Minibinder design against an Eggerthellaceae VapC family toxin

This site mixes nonpolar side chains with exposed charges, on a helix, nearby strands and an acidic C-terminal tail. A binder has to cover the greasy parts while giving water or a partner to each polar group it approaches. The target is a type II toxin-antitoxin system VapC family toxin from Eggerthellaceae, possibly one domain of it, and the binder has 84 residues. All structures and binding effects here are model predictions, not experimental findings.

Target sequence: MIVLDSNAAINIVKNTDEGKALQALILDNEEVIAPDLFVYEVSNIVRNYIQFKNTDIKTAMDFGRNACGLVDGFVNCEDMWDEVTAEAVHNQHSSYDIFYFVLARRNNATLFTLDKKLQEICVKNKVNCVYLDEEF

Starting binder: KIIIKLPDGETIEFDADDLDGKPVPIEVEVELDDDDDDEIVRIRLAVLANANGKLRVAAINLPPGVQLRVAVDSDGDVIIEIEQ

Initially, binder strand 4 (Arg44, Ala46, Leu48, Asn50) and loop residue Pro23 face the target helix spanning Asp17 to Leu25. Binder strand 5 runs along the tail, with Ala59 and Val57 making backbone hydrogen bonds to target Tyr131 and Asp133. Each trial alters the best design so far and is compared with it. Changes always refer to binder residues.

Trial 1. Pro23→Ile/Ala58→Ser/Ala59→Leu is strongly disfavored by the calculation, and no reliable complex emerges. In the starting design, Pro23 rests against target Lys20 and Ala24, Ala58 against Leu132 and Phe136, and Ala59 against Tyr131. A hydroxyl at 58 may suit its nonpolar neighbors poorly, but losing the rigid proline or enlarging 59 could also be responsible.

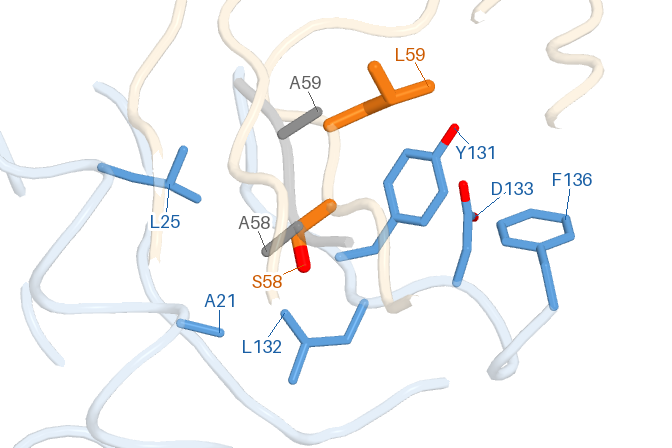
Ala58→Ser/Ala59→Leu near target Tyr131, Leu132 and Phe136, with old side chains gray, new ones orange and target residues blue. Each close-up shows one of several predicted models, with close polar atoms joined by dashes; the text goes by what most predictions agree on, which may be fewer bonds.

Trial 2. Ala51→Ser/Leu68→Ile is predicted to bind more tightly. Loop residue Ala51 only grazes target Asp17, whereas serine hydrogen-bonds to it through both backbone and side chain. On strand 6, Ile68 keeps the leucine's contact with target Tyr131. A small donor beside a carboxylate is the likelier explanation, though neither change is tested alone. Both are carried forward.

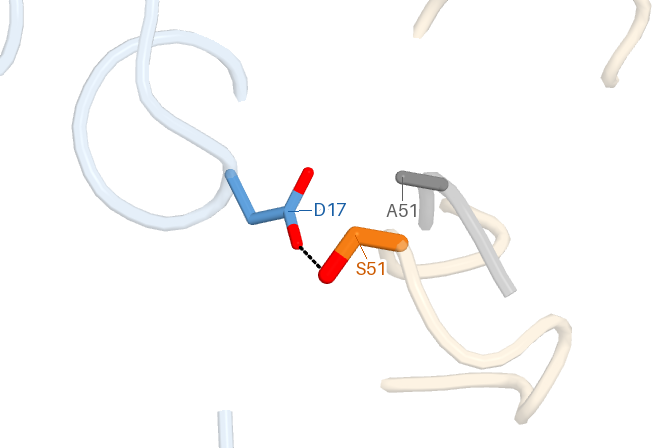
Ala51→Ser beside target Asp17.

Trial 3. For Arg56→Phe/Val70→Ile, the predicted effect is negative. Arg56 lies along target Asp133, Glu135 and Phe136, forming a salt bridge with Glu135 and a hydrogen bond to its backbone. Phenylalanine can form neither and sits against Glu18 and Glu134 instead. Ile70 reaches target Glu135, but binder Ser51 and Val57 each lose a hydrogen bond. The acidic tail probably prefers arginine to a nonpolar ring.

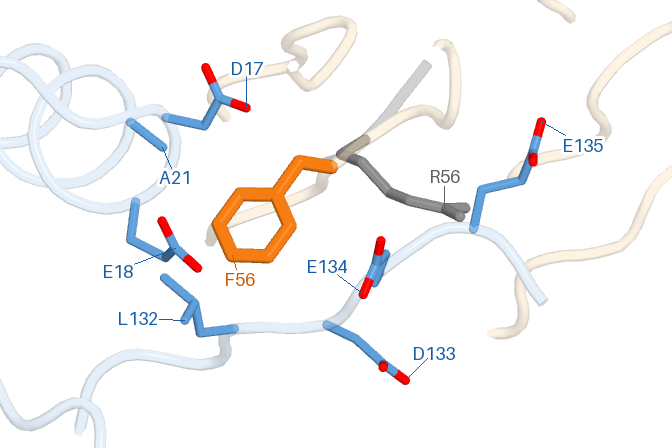
Arg56→Phe with target Glu18, Asp133, Glu134 and Glu135.

Trial 4. Pro23→Arg/Arg44→Glu/Asn50→Asp is inferior by the score. Arg44 covers target Leu25 and Leu27, hydrogen-bonds to the Leu25 backbone and pairs with Glu30, while glutamate merely brushes Leu25. Asp50 puts a negative charge beside target Asp17, and Arg23 leaves the proline's site for Leu25 and Leu27. The lost salt bridge and the new repulsion are both plausible costs.

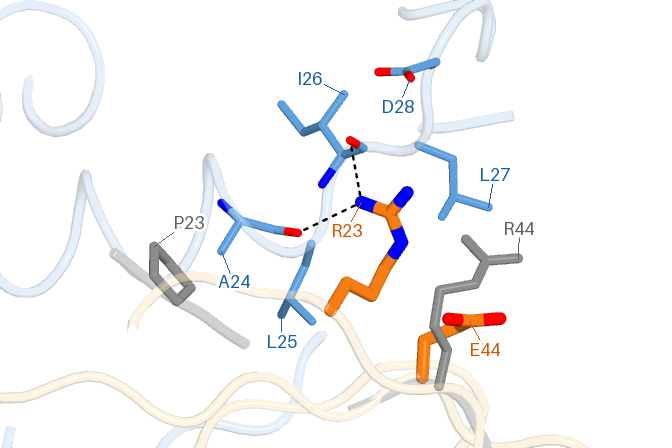
Pro23→Arg/Arg44→Glu near target Ala24, Leu25 and Leu27, with the old binder laid onto the new pose.

Trial 5. With Ala46→Asp/Arg56→Lys/Leu62→Met, the design is predicted to bind far more weakly, and its placement is uncertain. Ala46 sits against target Ala21 and Leu25, where a carboxylate would likely shed water without finding a partner. Lysine keeps the charge at 56 but has fewer hydrogen-bond donors, and methionine replaces a leucine touching target Tyr131. The individual effects cannot be separated.

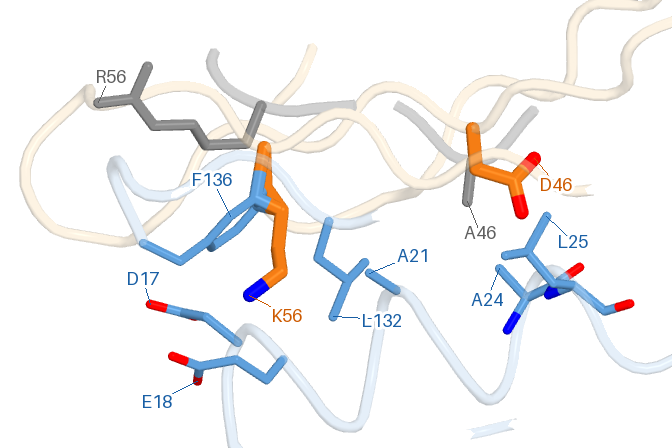
Arg56→Lys/Ala46→Asp with target Ala21, Leu25, Leu132 and Phe136.

Trial 6. Arg56→Leu/Ala59→Leu is predicted to weaken binding. Leu56 gives up the arginine's bonds to target Glu135 and lies among Asp17, Glu18, Leu132 and Glu134, mostly acidic company for a hydrocarbon. Leu59 preserves the backbone pairing with target Tyr131 and also reaches Phe136, while binder Leu48 loses Phe136. As in trial 3, new contacts apparently fail to make up for the arginine.

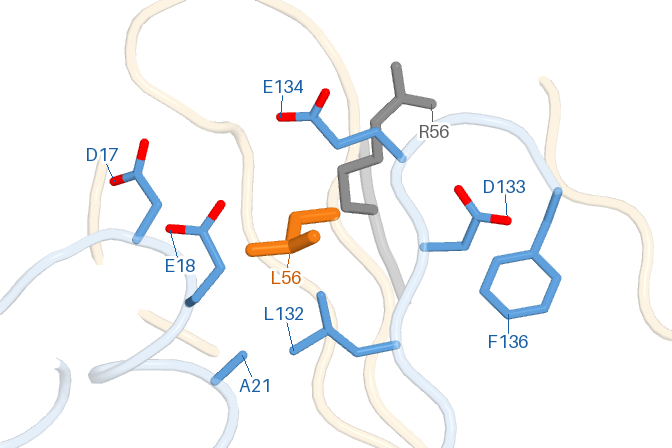
Arg56→Leu among target Asp17, Glu18, Leu132 and Glu134.

Trial 7. The calculation strongly disfavors Leu45→Lys/Leu62→Asn/Val70→Asn and finds no dependable binding mode. All the replacements trade nonpolar side chains for polar ones. Leu62 leans on target Tyr131, but Leu45 and Val70 hardly reach the target, so some of the damage may lie in the binder's own sheet, which asparagine generally supports less well than valine.

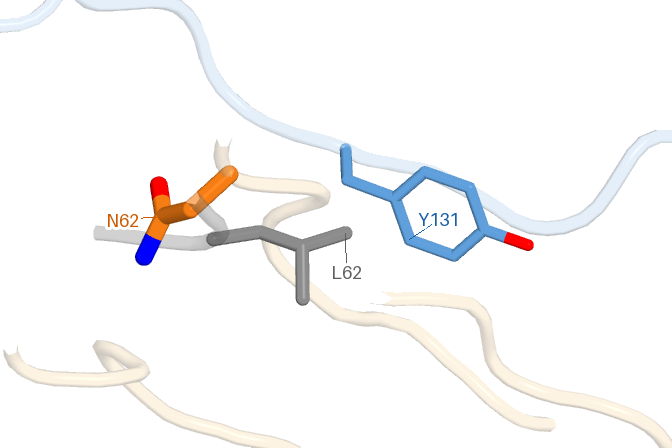
Leu62→Asn beside target Tyr131, with the variant laid onto the earlier design's pose.

Trial 8. Arg44→Glu/Leu48→Glu/Ala58→Glu has a large negative predicted effect, leaving no trustworthy pose to inspect. Position 44 loses the charge that complements target Glu30. Leu48 normally touches target Asp17 and Phe136, and Ala58 touches Leu132 and Phe136. Carboxylates here would probably be partly buried and repelled by the surrounding acids.

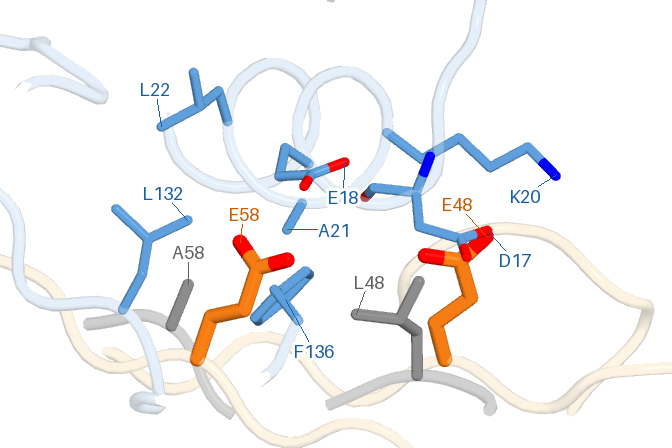
Ala58→Glu/Leu48→Glu near target Asp17, Leu132 and Phe136, with the variant laid onto the earlier design's pose.

Trial 9. Ile4→Val/Asp33→Glu/Leu55→Ile is superior by the score. Positions 4 and 33, on strands 1 and 3, make no lasting target contact before or after, and 55 still only skims target Asp133. The contacts do not explain the gain, although valine, glutamate and isoleucine generally suit strands better than the residues they replace. All three are kept.

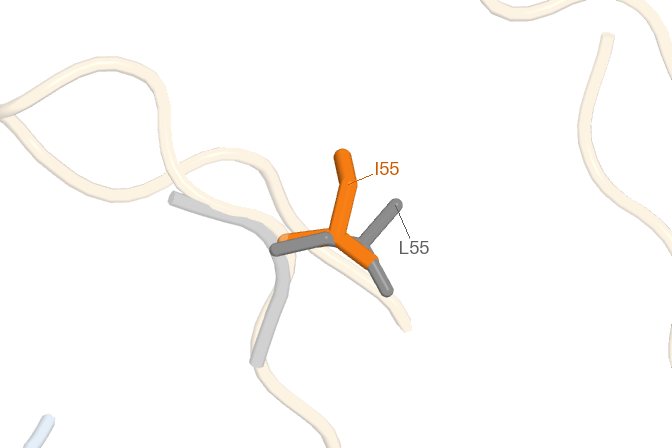
Leu55→Ile, with no target residue close enough to be drawn.

Trial 10. Ala46→Phe/Ile60→Val/Leu62→Ile is predicted to weaken binding greatly, and the model cannot place the binder with confidence. A phenyl ring may be too large for the space Ala46 occupies against target Ala21 and Leu25. Valine also shortens the side chain that meets target Thr110, Phe112 and Val130, and isoleucine reshapes the one beside Tyr131.

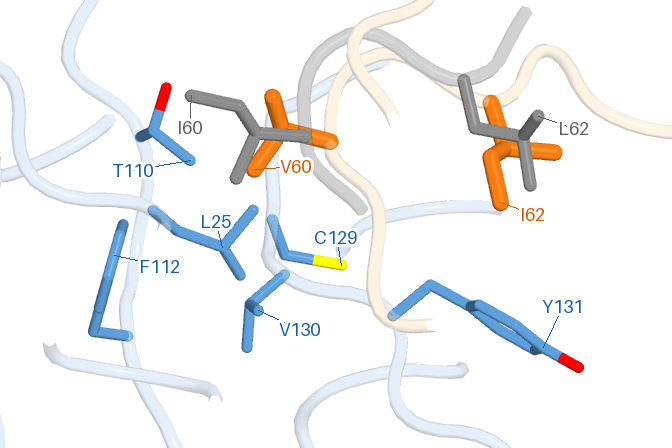
Ile60→Val/Leu62→Ile with target Thr110, Phe112, Val130 and Tyr131.

Trial 11. Pro23→Ala/Ile60→Val/Ile68→Tyr is disfavored by the calculation. Ala23 retains target Lys20 but loses Ala24. Val60 keeps the isoleucine's partners and adds Leu25, so valine alone is unlikely to explain the lost pose in trial 10. Tyr68 stays on target Tyr131 and hydrogen-bonds to Asp133, while binder Ala59 loses its side-chain contact with Tyr131. The new bond may not repay the looser fit elsewhere.

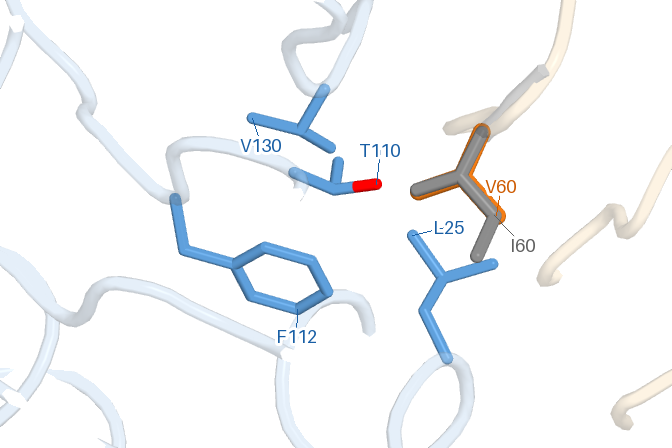
Ile60→Val with target Leu25, Thr110, Phe112 and Val130.

Trial 12. Asn50→His/Ala59→Met/Leu62→Phe is far inferior by the score. His50 gains a hydrogen bond to target Asp17, and Met59 keeps both backbone and side-chain contact with Tyr131. However, Phe62 makes no stable target contact, and binder Arg44, Leu48 and Arg56 slip off Leu25, Phe136 and Asp133, respectively. Added bulk around target Tyr131 may unsettle the whole interface.

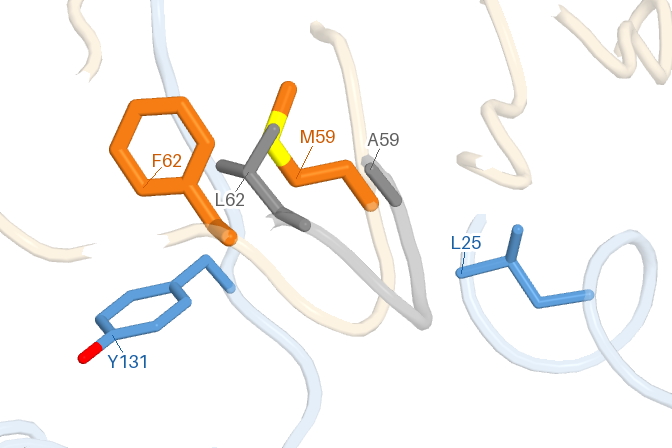
Ala59→Met/Leu62→Phe with target Tyr131 and Leu25.

Trial 13. The predicted effect of Pro23→Leu/Leu48→Glu/Asn50→Asp is strongly negative, with no credible docked structure. Leu48 and Asn50 both touch target Asp17, so their replacements would cluster negative charges there and remove nonpolar cover from Phe136. This reading agrees with trials 4 and 8, although losing the proline against the target helix may contribute.

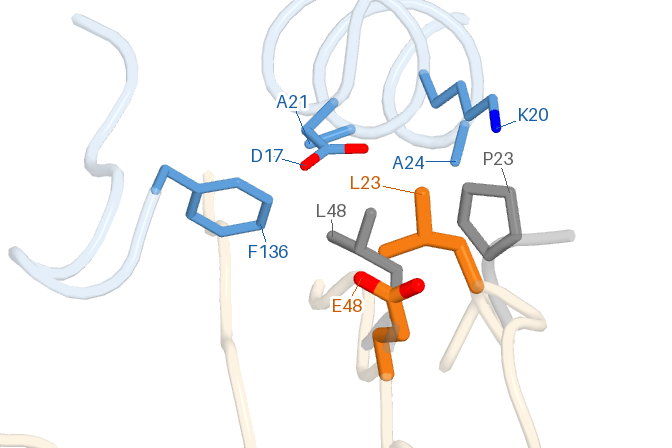
Pro23→Leu/Leu48→Glu with target Asp17, Lys20, Ala24 and Phe136.

Trial 14. Ala46→Val/Ile60→Ser/Leu62→Met is predicted to bind more weakly. Val46 keeps target Ala21 and Leu25 and adds Ala24, so a modest enlargement can be accommodated. Ser60 abandons target Thr110, Phe112 and Val130, and Met62 has only marginal contact with Tyr131. Uncovering this largely nonpolar patch is a likely cost.

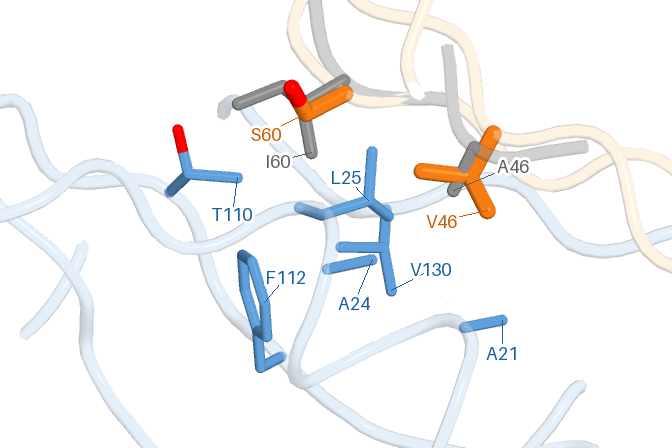
Ala46→Val/Ile60→Ser with target Ala21, Leu25, Thr110, Phe112 and Val130.

Trial 15. Lys1→Met/Asp36→Gly/Leu48→Ile is favored by the calculation. Positions 1 and 36 lie in loops with no steady hold on the target. Ile48 keeps target Phe136 and exchanges Asp17 for Lys20, and the backbone of binder Gly21 gains a hydrogen bond to Lys20. The branched hydrocarbon may fit better between helix and tail, but the remote changes could matter too. All three are carried forward.

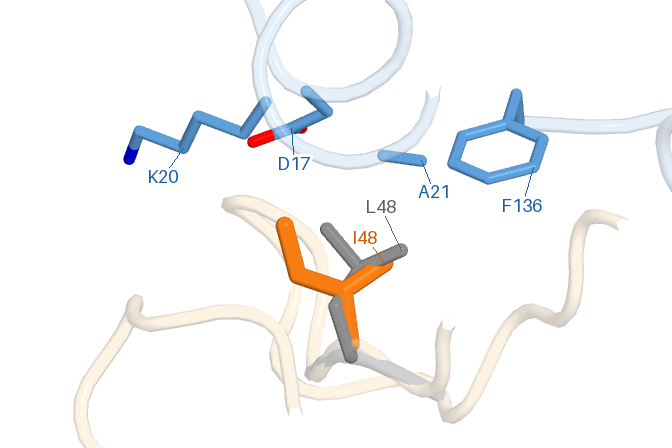
Leu48→Ile with target Asp17, Lys20, Ala21 and Phe136.

Trial 16. Arg44→Tyr/Ile48→Tyr/Asn50→His is inferior by the score. Tyr44 retains only target Leu27, giving up the Leu25 hydrogen bond and Glu30 salt bridge. Tyr48 moves from target Lys20 and Phe136 to Asp17 and Ala21, and His50 hydrogen-bonds to Glu18. Binder Arg56 and Ala58 also lose contacts with the tail, suggesting that the rings displace it.

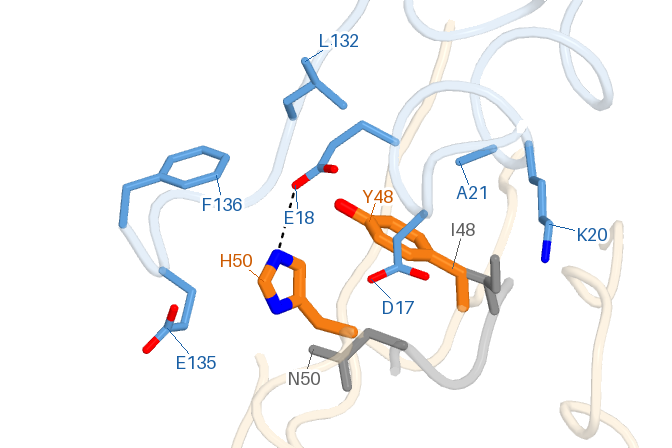
Ile48→Tyr/Asn50→His with target Asp17, Glu18, Ala21 and Phe136.

Trial 17. Gly21→Glu/Leu45→Ile/Ala49→Glu is predicted to strengthen binding. Position 21 loses its backbone hydrogen bond to target Lys20, neither glutamate has a persistent target contact, and 45 still just brushes Leu25. Binder Ile48 picks up target Asp17, but the contacts offer little explanation otherwise. Acidic residues seem acceptable away from the contact surface, and these changes are kept.

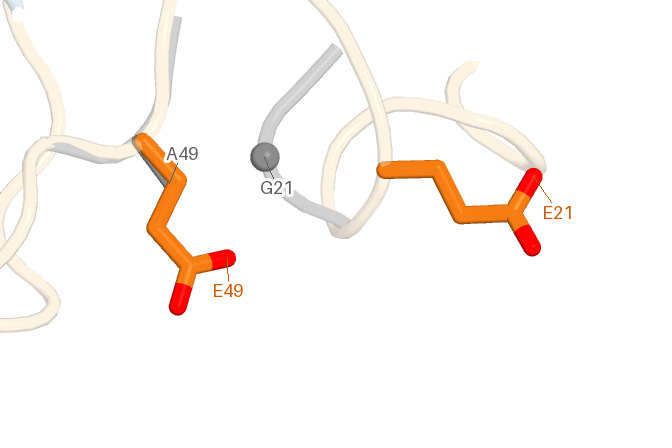
Gly21→Glu/Ala49→Glu, with the old binder laid onto the new pose and no target residue close enough to be drawn.

The best design overall combines trials 2, 9, 15 and 17. It is far superior to the start by the score, and its interface is predicted with confidence.

Final binder: MIIVKLPDGETIEFDADDLDEKPVPIEVEVELEDDGDDEIVRIRIAVIENSNGKIRVAAINLPPGVQIRVAVDSDGDVIIEIEQ

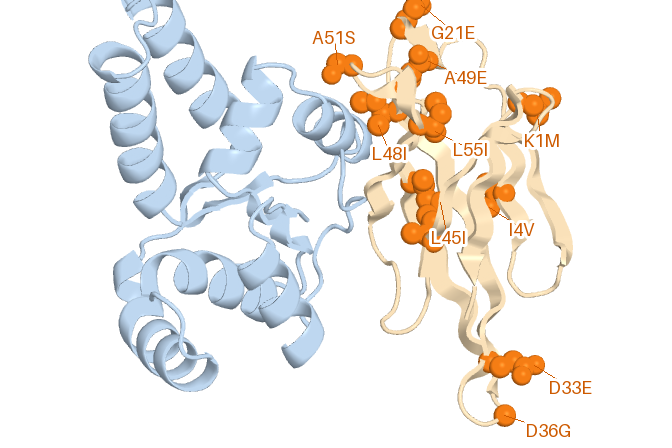
The final complex, with the target pale blue, the binder pale orange and side chains that differ from the start as orange spheres.

For this target, the predictions favor a strand paired with the tail, through the backbones of binder Val57 and Ala59, with compact nonpolar side chains around it. These are alanine at 46 against target Ala21 and Leu25, alanine at 58 against Leu132 and Phe136, isoleucine at 48 on Lys20 and Phe136, and isoleucine at 60 on Leu25, Thr110 and Phe112. Binder Ala59, Leu62 and Ile68 gather around target Tyr131, and binder Pro23 rests on the helix.

At the polar edges, they favor hydrogen-bond donors: binder Arg44 for target Glu30 and the Leu25 backbone, Arg56 for the Glu135 backbone, and Ser51 with a neutral Asn50 for Asp17.

They disfavor designs with acids at binder positions 44, 46, 48, 50 or 58, aromatic rings at 46, 48 or 62, serine at 60, or a replacement for either of those arginines. Because every trial combines changes, these preferences for individual positions remain inferences.